# A minibinder against the sheet face of a ribonuclease P protein

A phenylalanine lay in the middle of the site, on a β-sheet flanked by lysines and arginines. The target was the ribonuclease P protein component from Mariniphaga, and the binder a 63-residue miniprotein. Every structure here was computed, and every verdict on binding is a prediction from a modeled interface, not a measurement.

Target: MDKLFSEGETFLFYPLKVVHTEISFQEPFLAKVGFAVSKKLFKRAVRRNLIKRRMREAYRLNKHLLTPDELSTKKAIFFIYVSKEVLSFKTIEKAMKKSLSSLAESINSVP

Starting binder: SKEAERVFNKAMRDAAPVFFDIIDSDLSKKEKQKRIHKRLKEMQKNAEKQGYNIDFPQYDFDV

In silico complex, binder last:
């Protein structure tokens, strides 16, 4: 399943599901970004914290693909981890890069 | 089940502002998670009322 499916304001680049929407706030230069891990899939906090840390680091290193000045600063973005496995940073980062590139392309294609 | 996936995605998009309001608040981490849990439970109940068997997992959020 190399080809990723995108429908509306949601992207899936395994192991990441990306949910984004426009929100109202007065800070025009920052998107709000969150990272979510299921307590049902990972009952131990140590594993959930590791996965969240990997997602946050992957975002931090690659957030330049999605700049606030060129993109709507009124976006809320959730990265939802959908794998049952604790995947490597490299695997998570690869998906993060694809997610951010696709999100940037989607935003820029709006007139 | 394609329709169920769209219902899940829409509910998560609609909830995103509420989740960020909770995350950005001055509440303790425990209280933030409790409020997010309550909202996810409400979303679960609403989906069931619409006839969908959709799981809204209890998420551990971080920013």
């Amino acid at each position: 399943m190399d080809k990723l499916f995108s429908e509306g304001e949601t992207f899936l680049f395994y192991p990441l599901k990306v949910v984004h929407t426009e929100i109202s706030f007065q800070e025009p230069f920052l998107a709000k970004v969150g990272f979510a891990v299921s307590k049902k899939l990972f009952k131990r906090a140590v594993r959930r914290n590791l996965i969240k840390r990997r997602m946050r680091e992957a975002y931090r290193l690659n957030k330049h693909l999605l700049t606030p000045d060129e993109l709507s600063t009124k976006k809320a973005i959730f990265f939802i981890y959908v794998s049952k496995e604790v995947l490597s940073f490299k695997t998570i980062e690869k998906a993060m890069k694809k997610s951010l590139s696709s999100l940037a392309e989607s935003i820029n294609s709006v007139p | 089940s394609k329709e169920a996936e769209r219902v899940f995605n829409k509910a998560m998009r609609d909830a995103a502002p509420v989740f960020f309001d909770i995350i950005d608040s001055d509440l303790s981490k425990k209280e933030k998670q409790k409020r997010i849990h309550k909202r996810l439970k409400e979303m679960q109940k609403n989906a069931e009322k619409q006839g969908y068997n959709i799981d809204f997992p209890q998420y551990d959020f971080d920013v």

That phenylalanine was target F78. The binder's first helix lay across it, while a short binder strand ran along the sheet's edge, beside target F35 to K39 and a basic helix bearing R48, K52 and R56. All mutations were in the binder, each trial building on the running best.

## The first helix and the C-terminal tail

When R13F/V63K was modeled in the first trial, the complex was severely destabilized, with no reliable pose. Binder R13 had rested against target E9 and V19, while V63 only grazed the site. Removing a positive charge near E9, or adding one near target R56, could each have been responsible.

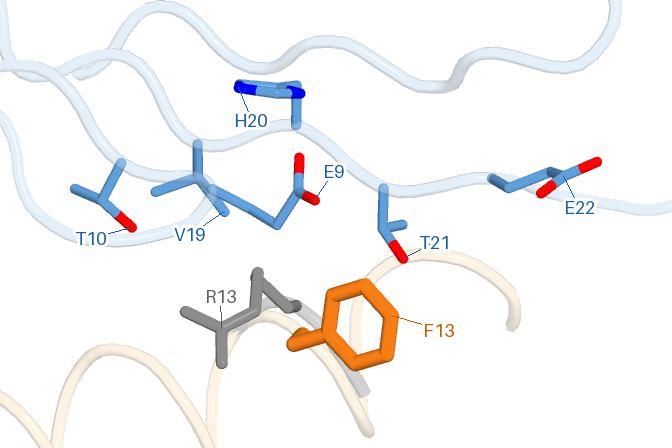
R13F overlaid on the earlier pose near target E9 and V19, with the old side chain gray, the new one orange and target residues blue. The close-ups each come from a single predicted structure, whose polar contacts are dashed; the discussion ignores those that don't recur across predictions.

The Q33R/D62L variant's affinity was estimated to be higher than the starting design's, making it the running best. Binder L62 gave up a salt bridge to target R56 but kept its backbone hydrogen bond to F35 and lay against K52 and R56, whose long aliphatic stems can suit a leucine. Binder V63 gained a backbone hydrogen bond to R56. The new R33 sat near the like-charged target K39, which hardly explained the gain.

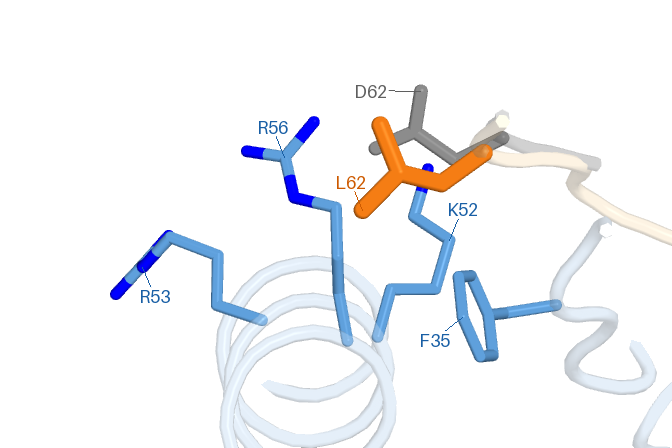
D62L beside target F35, K52 and R56.

N9T/F20M was predicted to bind much worse, and no convincing pose emerged. Binder N9 had hydrogen-bonded to target K17, and F20 had covered target K32, V33, G34, A76 and F78. Threonine may have been too short for the first job, or methionine too flexible for the second.

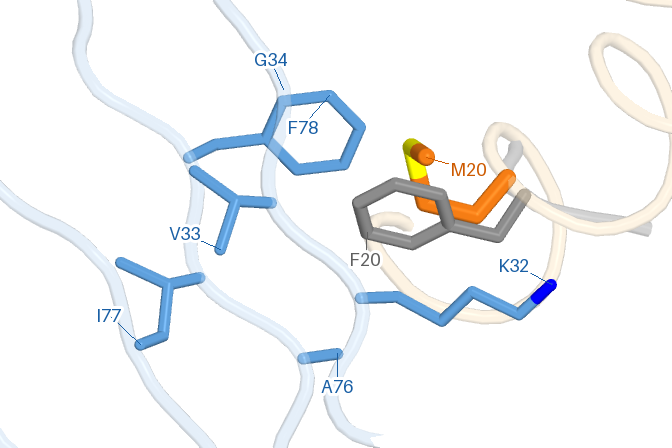
F20M overlaid on the earlier pose, by target K32, G34, A76 and F78.

## The strand edge and the sheet face

Modeling D60N alone left the complex far less stable. Binder D60 had formed salt bridges with target R48 and K52 and a backbone hydrogen bond with V37. The asparagine lost both bridges and paired with target F35 instead. Since the two side chains are nearly the same shape, the charge probably mattered, perhaps also holding the strand in register.

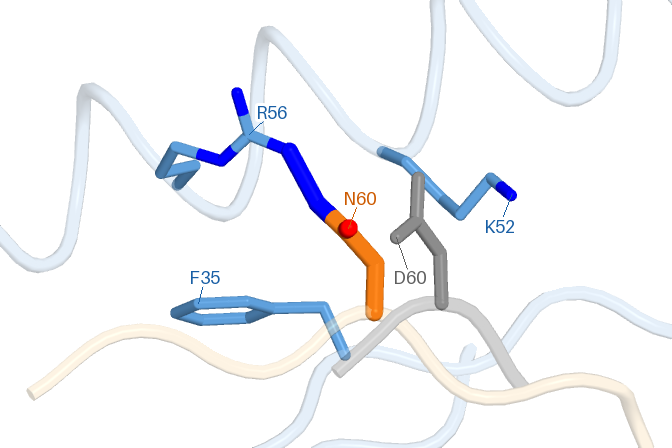
D60N near target F35, K52 and R56, with the old binder laid onto the new pose.

For N9D/K34A, estimated affinity rose above the running best, and both mutations were carried forward. Binder D9 still touched target T10, and the hydrogen bond to K17 became a salt bridge, a natural pairing for a lysine. Position 34 made no lasting target contact either way, though an indirect contribution could not be excluded.

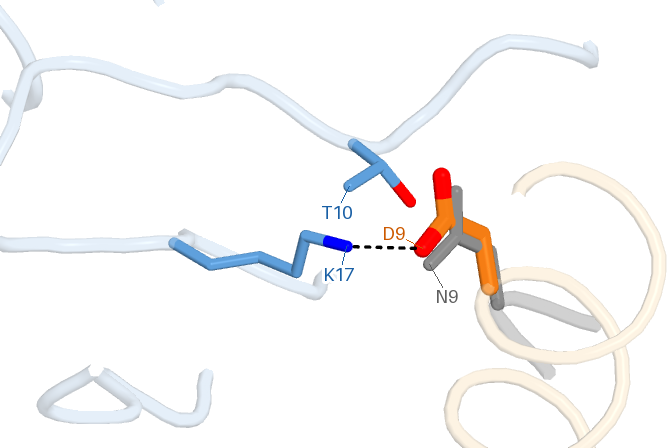
N9D with target T10 and K17.

The Y59R/D60F variant was predicted to bind far more weakly and could not be placed with confidence. Binder Y59 had lain on target A36, V37, S38 and I80, and D60 had bridged R48 and K52. The pair removed an acid and added a base beside an already positive surface, a likely mismatch.

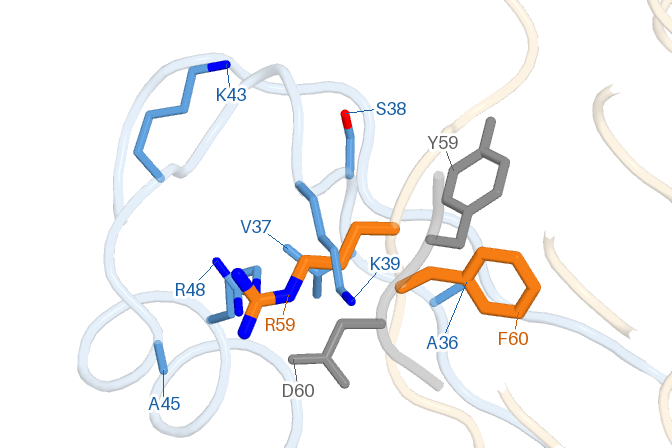
Y59R/D60F overlaid on the earlier pose, near target A36, V37, S38, K39 and R48.

When Y59L was modeled, the complex was stabilized, and this became the running best. The leucine kept only target A36 among the tyrosine's partners, but the pose shifted. Binder F8 reached target I80, M12 reached F78, and D9 hydrogen-bonded to T10, although some contacts went, including binder D55's salt bridge to K40. The smaller side chain may have let the helix settle better on the sheet.

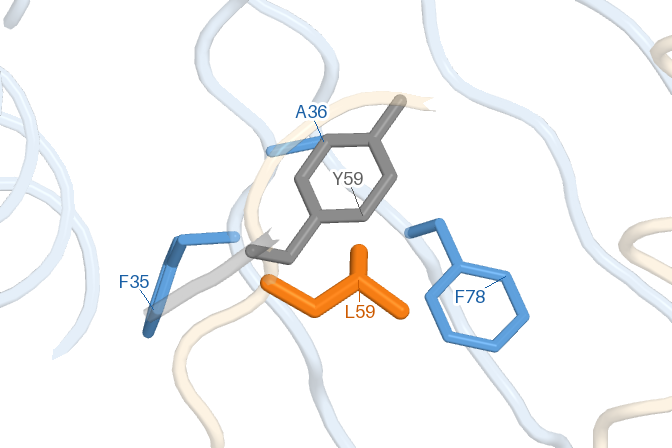
Y59L by target F35, A36 and F78, with the old binder laid onto the new pose.

The affinity of A16W/D24R was estimated to be far below the running best, with no dependable pose. Binder A16 had sat against target F78, where tryptophan probably had too little room. Binder D24 had paired with target K32, so arginine there would turn attraction into repulsion.

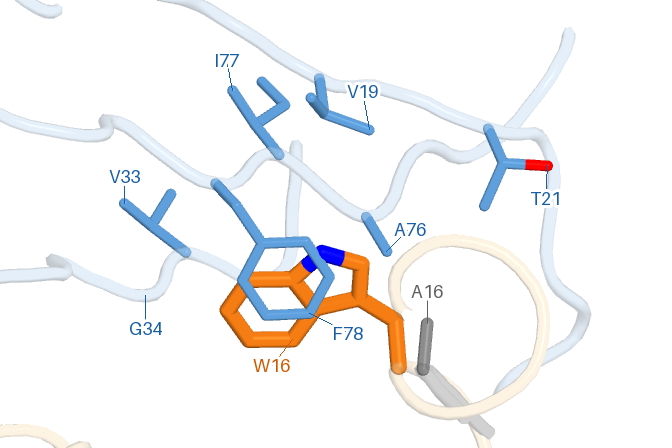
A16W overlaid on the earlier pose, among target V19, T21, A76 and F78.

D55E/D60N was predicted to bind much less well. The longer binder E55 gained a salt bridge to target K40. In the running best's shifted pose, however, D60 paired with the backbone of target F35 and bridged R56, and asparagine kept only the first of these two links. That fitted the earlier result for D60N alone.

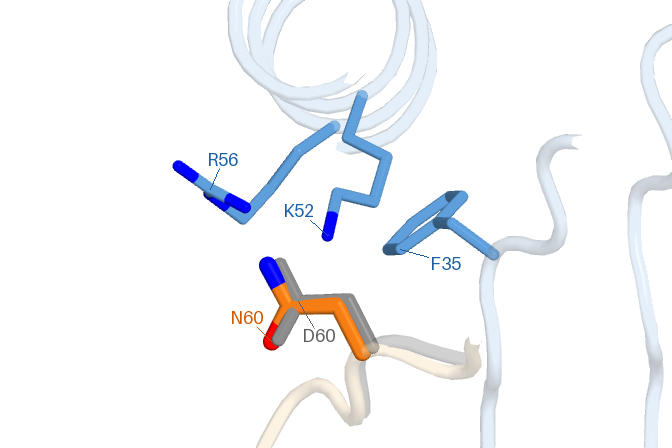
D60N beside target F35, K52 and R56.

With F19L/L62D, the modeled complex became more stable, and the variant took over as the running best. Binder L19 kept the phenylalanine's contact with target F78. The pose moved again: position 62 switched its backbone partner from target V33 to F35 and, as aspartate, recovered the R56 salt bridge. Binder D60 was back at R48 and K52, and D55 again bridged K40. Leucine and aspartate at 62 had now each featured in a gain, so the preference may have depended on context or on the accompanying mutation.

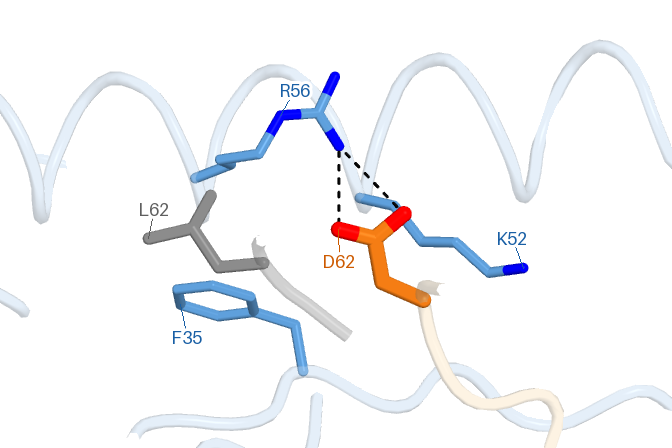
L62D near target F35, K52 and R56, with the old binder laid onto the new pose.

## The nonpolar patch and the basic helix

The F8W/F20L variant's estimated affinity was close to that of the running best, which was retained. Binder W8 stayed on target K17 and exchanged I80 for V19. Binder L20 kept all the phenylalanine's partners except target G34, and binder D21 replaced D24 in the salt bridge to K32. An aromatic ring at 20 was apparently dispensable, at least alongside W8.

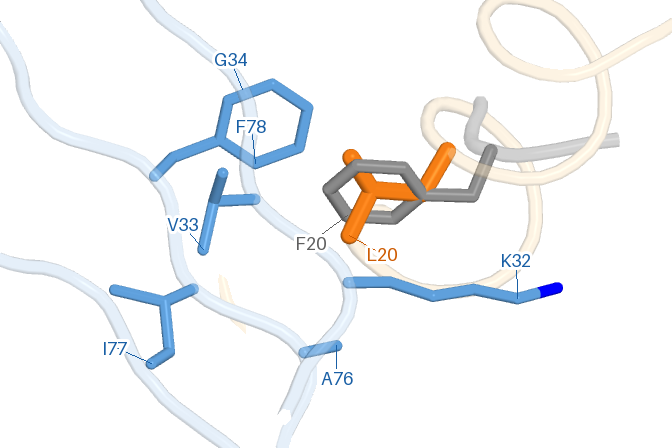
F20L against target K32, V33, G34, A76 and F78.

F20W/D60L was expected to bind far worse. Binder W20 touched only target K32 and F78, losing V33, G34 and A76, as though too bulky to seat in the patch. Binder L60 kept the backbone bond to target V37 but could form neither salt bridge. Both changes plausibly contributed.

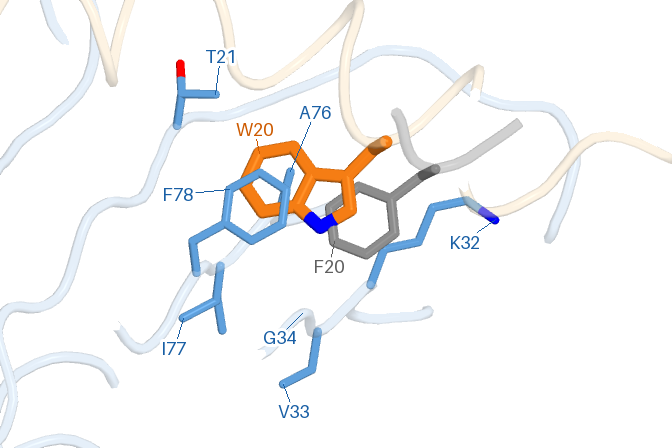
F20W with target K32, V33, G34, A76 and F78.

When L19M/D62K was modeled, the complex was strongly destabilized and its pose uncertain. Methionine was a mild replacement for the binder leucine touching target F78. The likelier cause was lysine at 62, which put a positive charge where aspartate had met target K52 and R56.

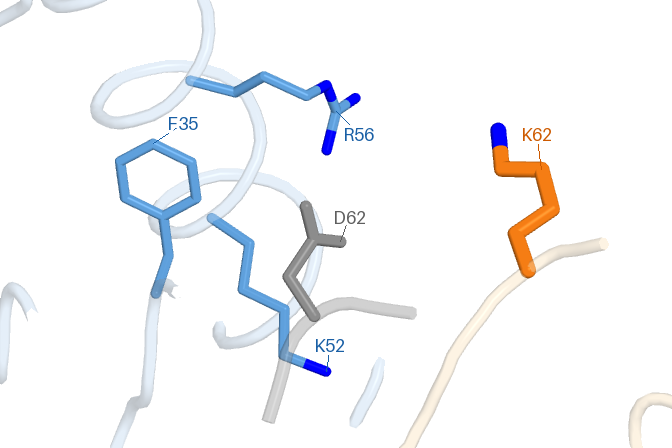
D62K overlaid on the earlier pose, beside target F35, K52 and R56.

Estimated affinity for M12F/F20Y fell well short of the running best. Binder F12 added target V19 and I80 to its contact with F78, but Y20 retained only K32, and binder D24 lost its salt bridge there. The hydroxyl may have been unwelcome in a largely nonpolar patch, or the larger residue at 12 may have displaced the helix.

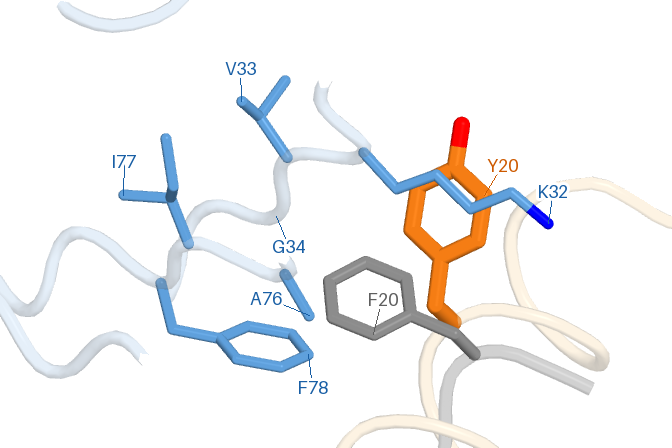
F20Y near target K32, V33, G34, A76 and F78.

The R13A/F20T variant was predicted to bind much more poorly, without a trustworthy pose. Binder R13 had stretched across target V19, H20 and T21, and F20 had filled the patch beside F78. Both replacements were smaller, so they probably left too little surface against the sheet.

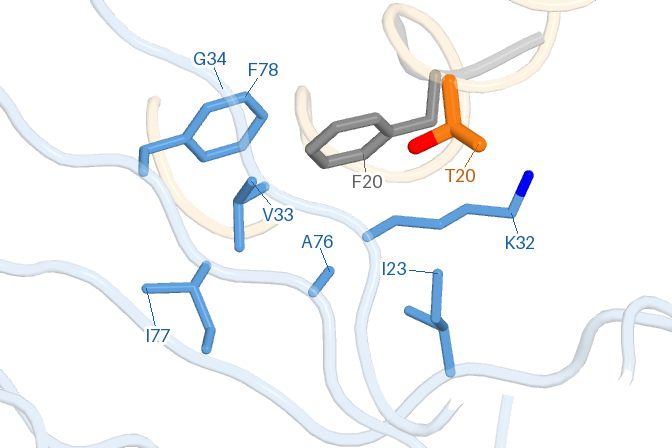
F20T overlaid on the earlier pose, near target K32, G34, A76 and F78.

## The strand and the loop before it

In the model of L19F/F61Y, the complex lost a great deal of stability. Binder F19 still touched target F78, and Y61 still lay on A36 and F78, though its backbone hydrogen bond to K52 was gone. The contacts explained little of so large a drop. Burying the new hydroxyl was one possible cost, but its effect was not separated from the reversion at 19.

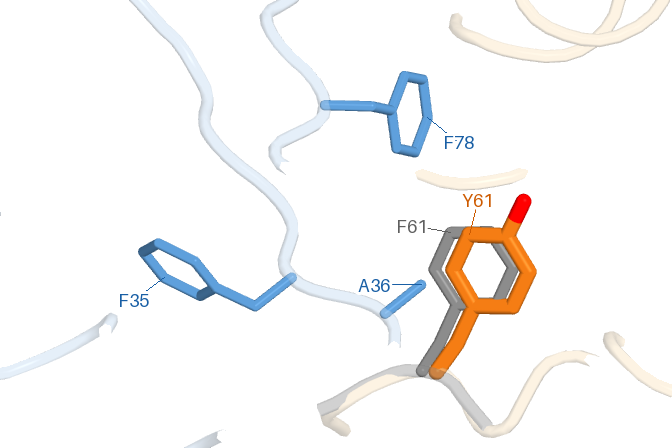
F61Y with target F35, A36 and F78.

The P57D/Q58E variant's affinity was estimated to be about level with the running best, and it was not carried forward. Binder E58 preserved the glutamine's contacts with target S38, K39 and K40, and both new residues added hydrogen bonds involving K39, while binder F61 lost its bond to K52. Neither acid formed a salt bridge, suggesting that extra negative charge was not enough in itself.

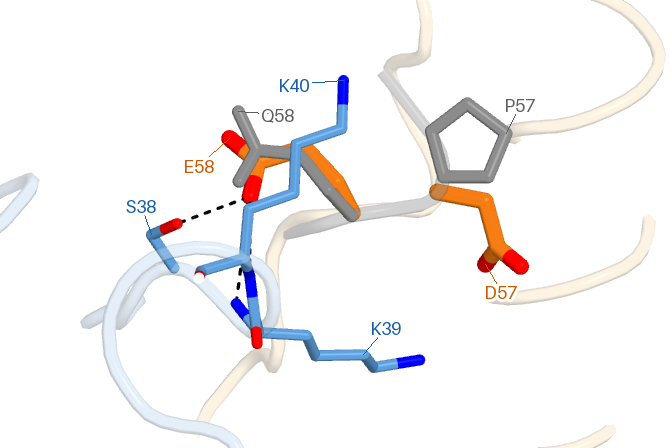
P57D/Q58E beside target S38, K39 and K40.

## What the target wants

The best design overall came from the F19L/L62D trial. It carried N9D, F19L, Q33R, K34A and Y59L, with position 62 back at its original aspartate. Its interface was confidently modeled, and it was predicted to bind far better than the starting design.

Final binder: SKEAERVFDKAMRDAAPVLFDIIDSDLSKKEKRARIHKRLKEMQKNAEKQGYNIDFPQLDFDV

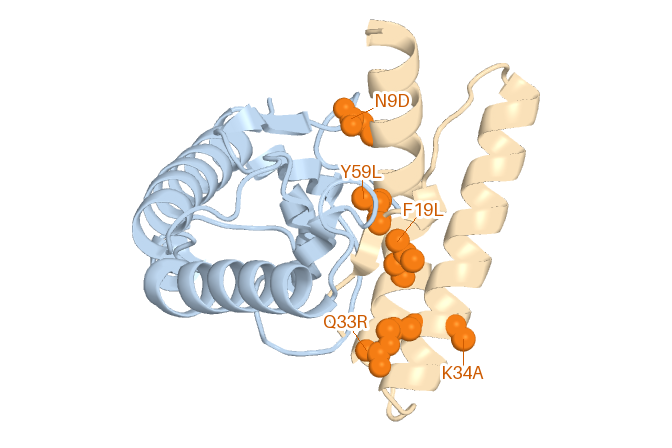
The final complex, with the target pale blue, the binder pale orange and side chains that differ from the start as orange spheres.

The predictions favored nonpolar side chains of measured size around target F78: binder M12, a small A16, L19, F61, and phenylalanine or perhaps leucine at 20. Leucine was preferred to tyrosine at binder 59, and the best design kept F8 and the long R13 against the sheet.

Around that core they favored a strand hydrogen-bonded to the target's sheet edge, with acids placed against specific target bases: binder D9 at K17, D24 at K32, D55 at K40, D62 at R56 and, most clearly, D60 at R48 and K52. Position 62 also accepted leucine.

The changes to avoid, on these predictions, were neutralizing binder 60, putting positive charge at 24, 59, 62 or 63, adding bulk at 16, using tyrosine at 61, and placing tryptophan, tyrosine, methionine or threonine at 20. Only the first was tested alone, so the others remain inferences from paired mutations.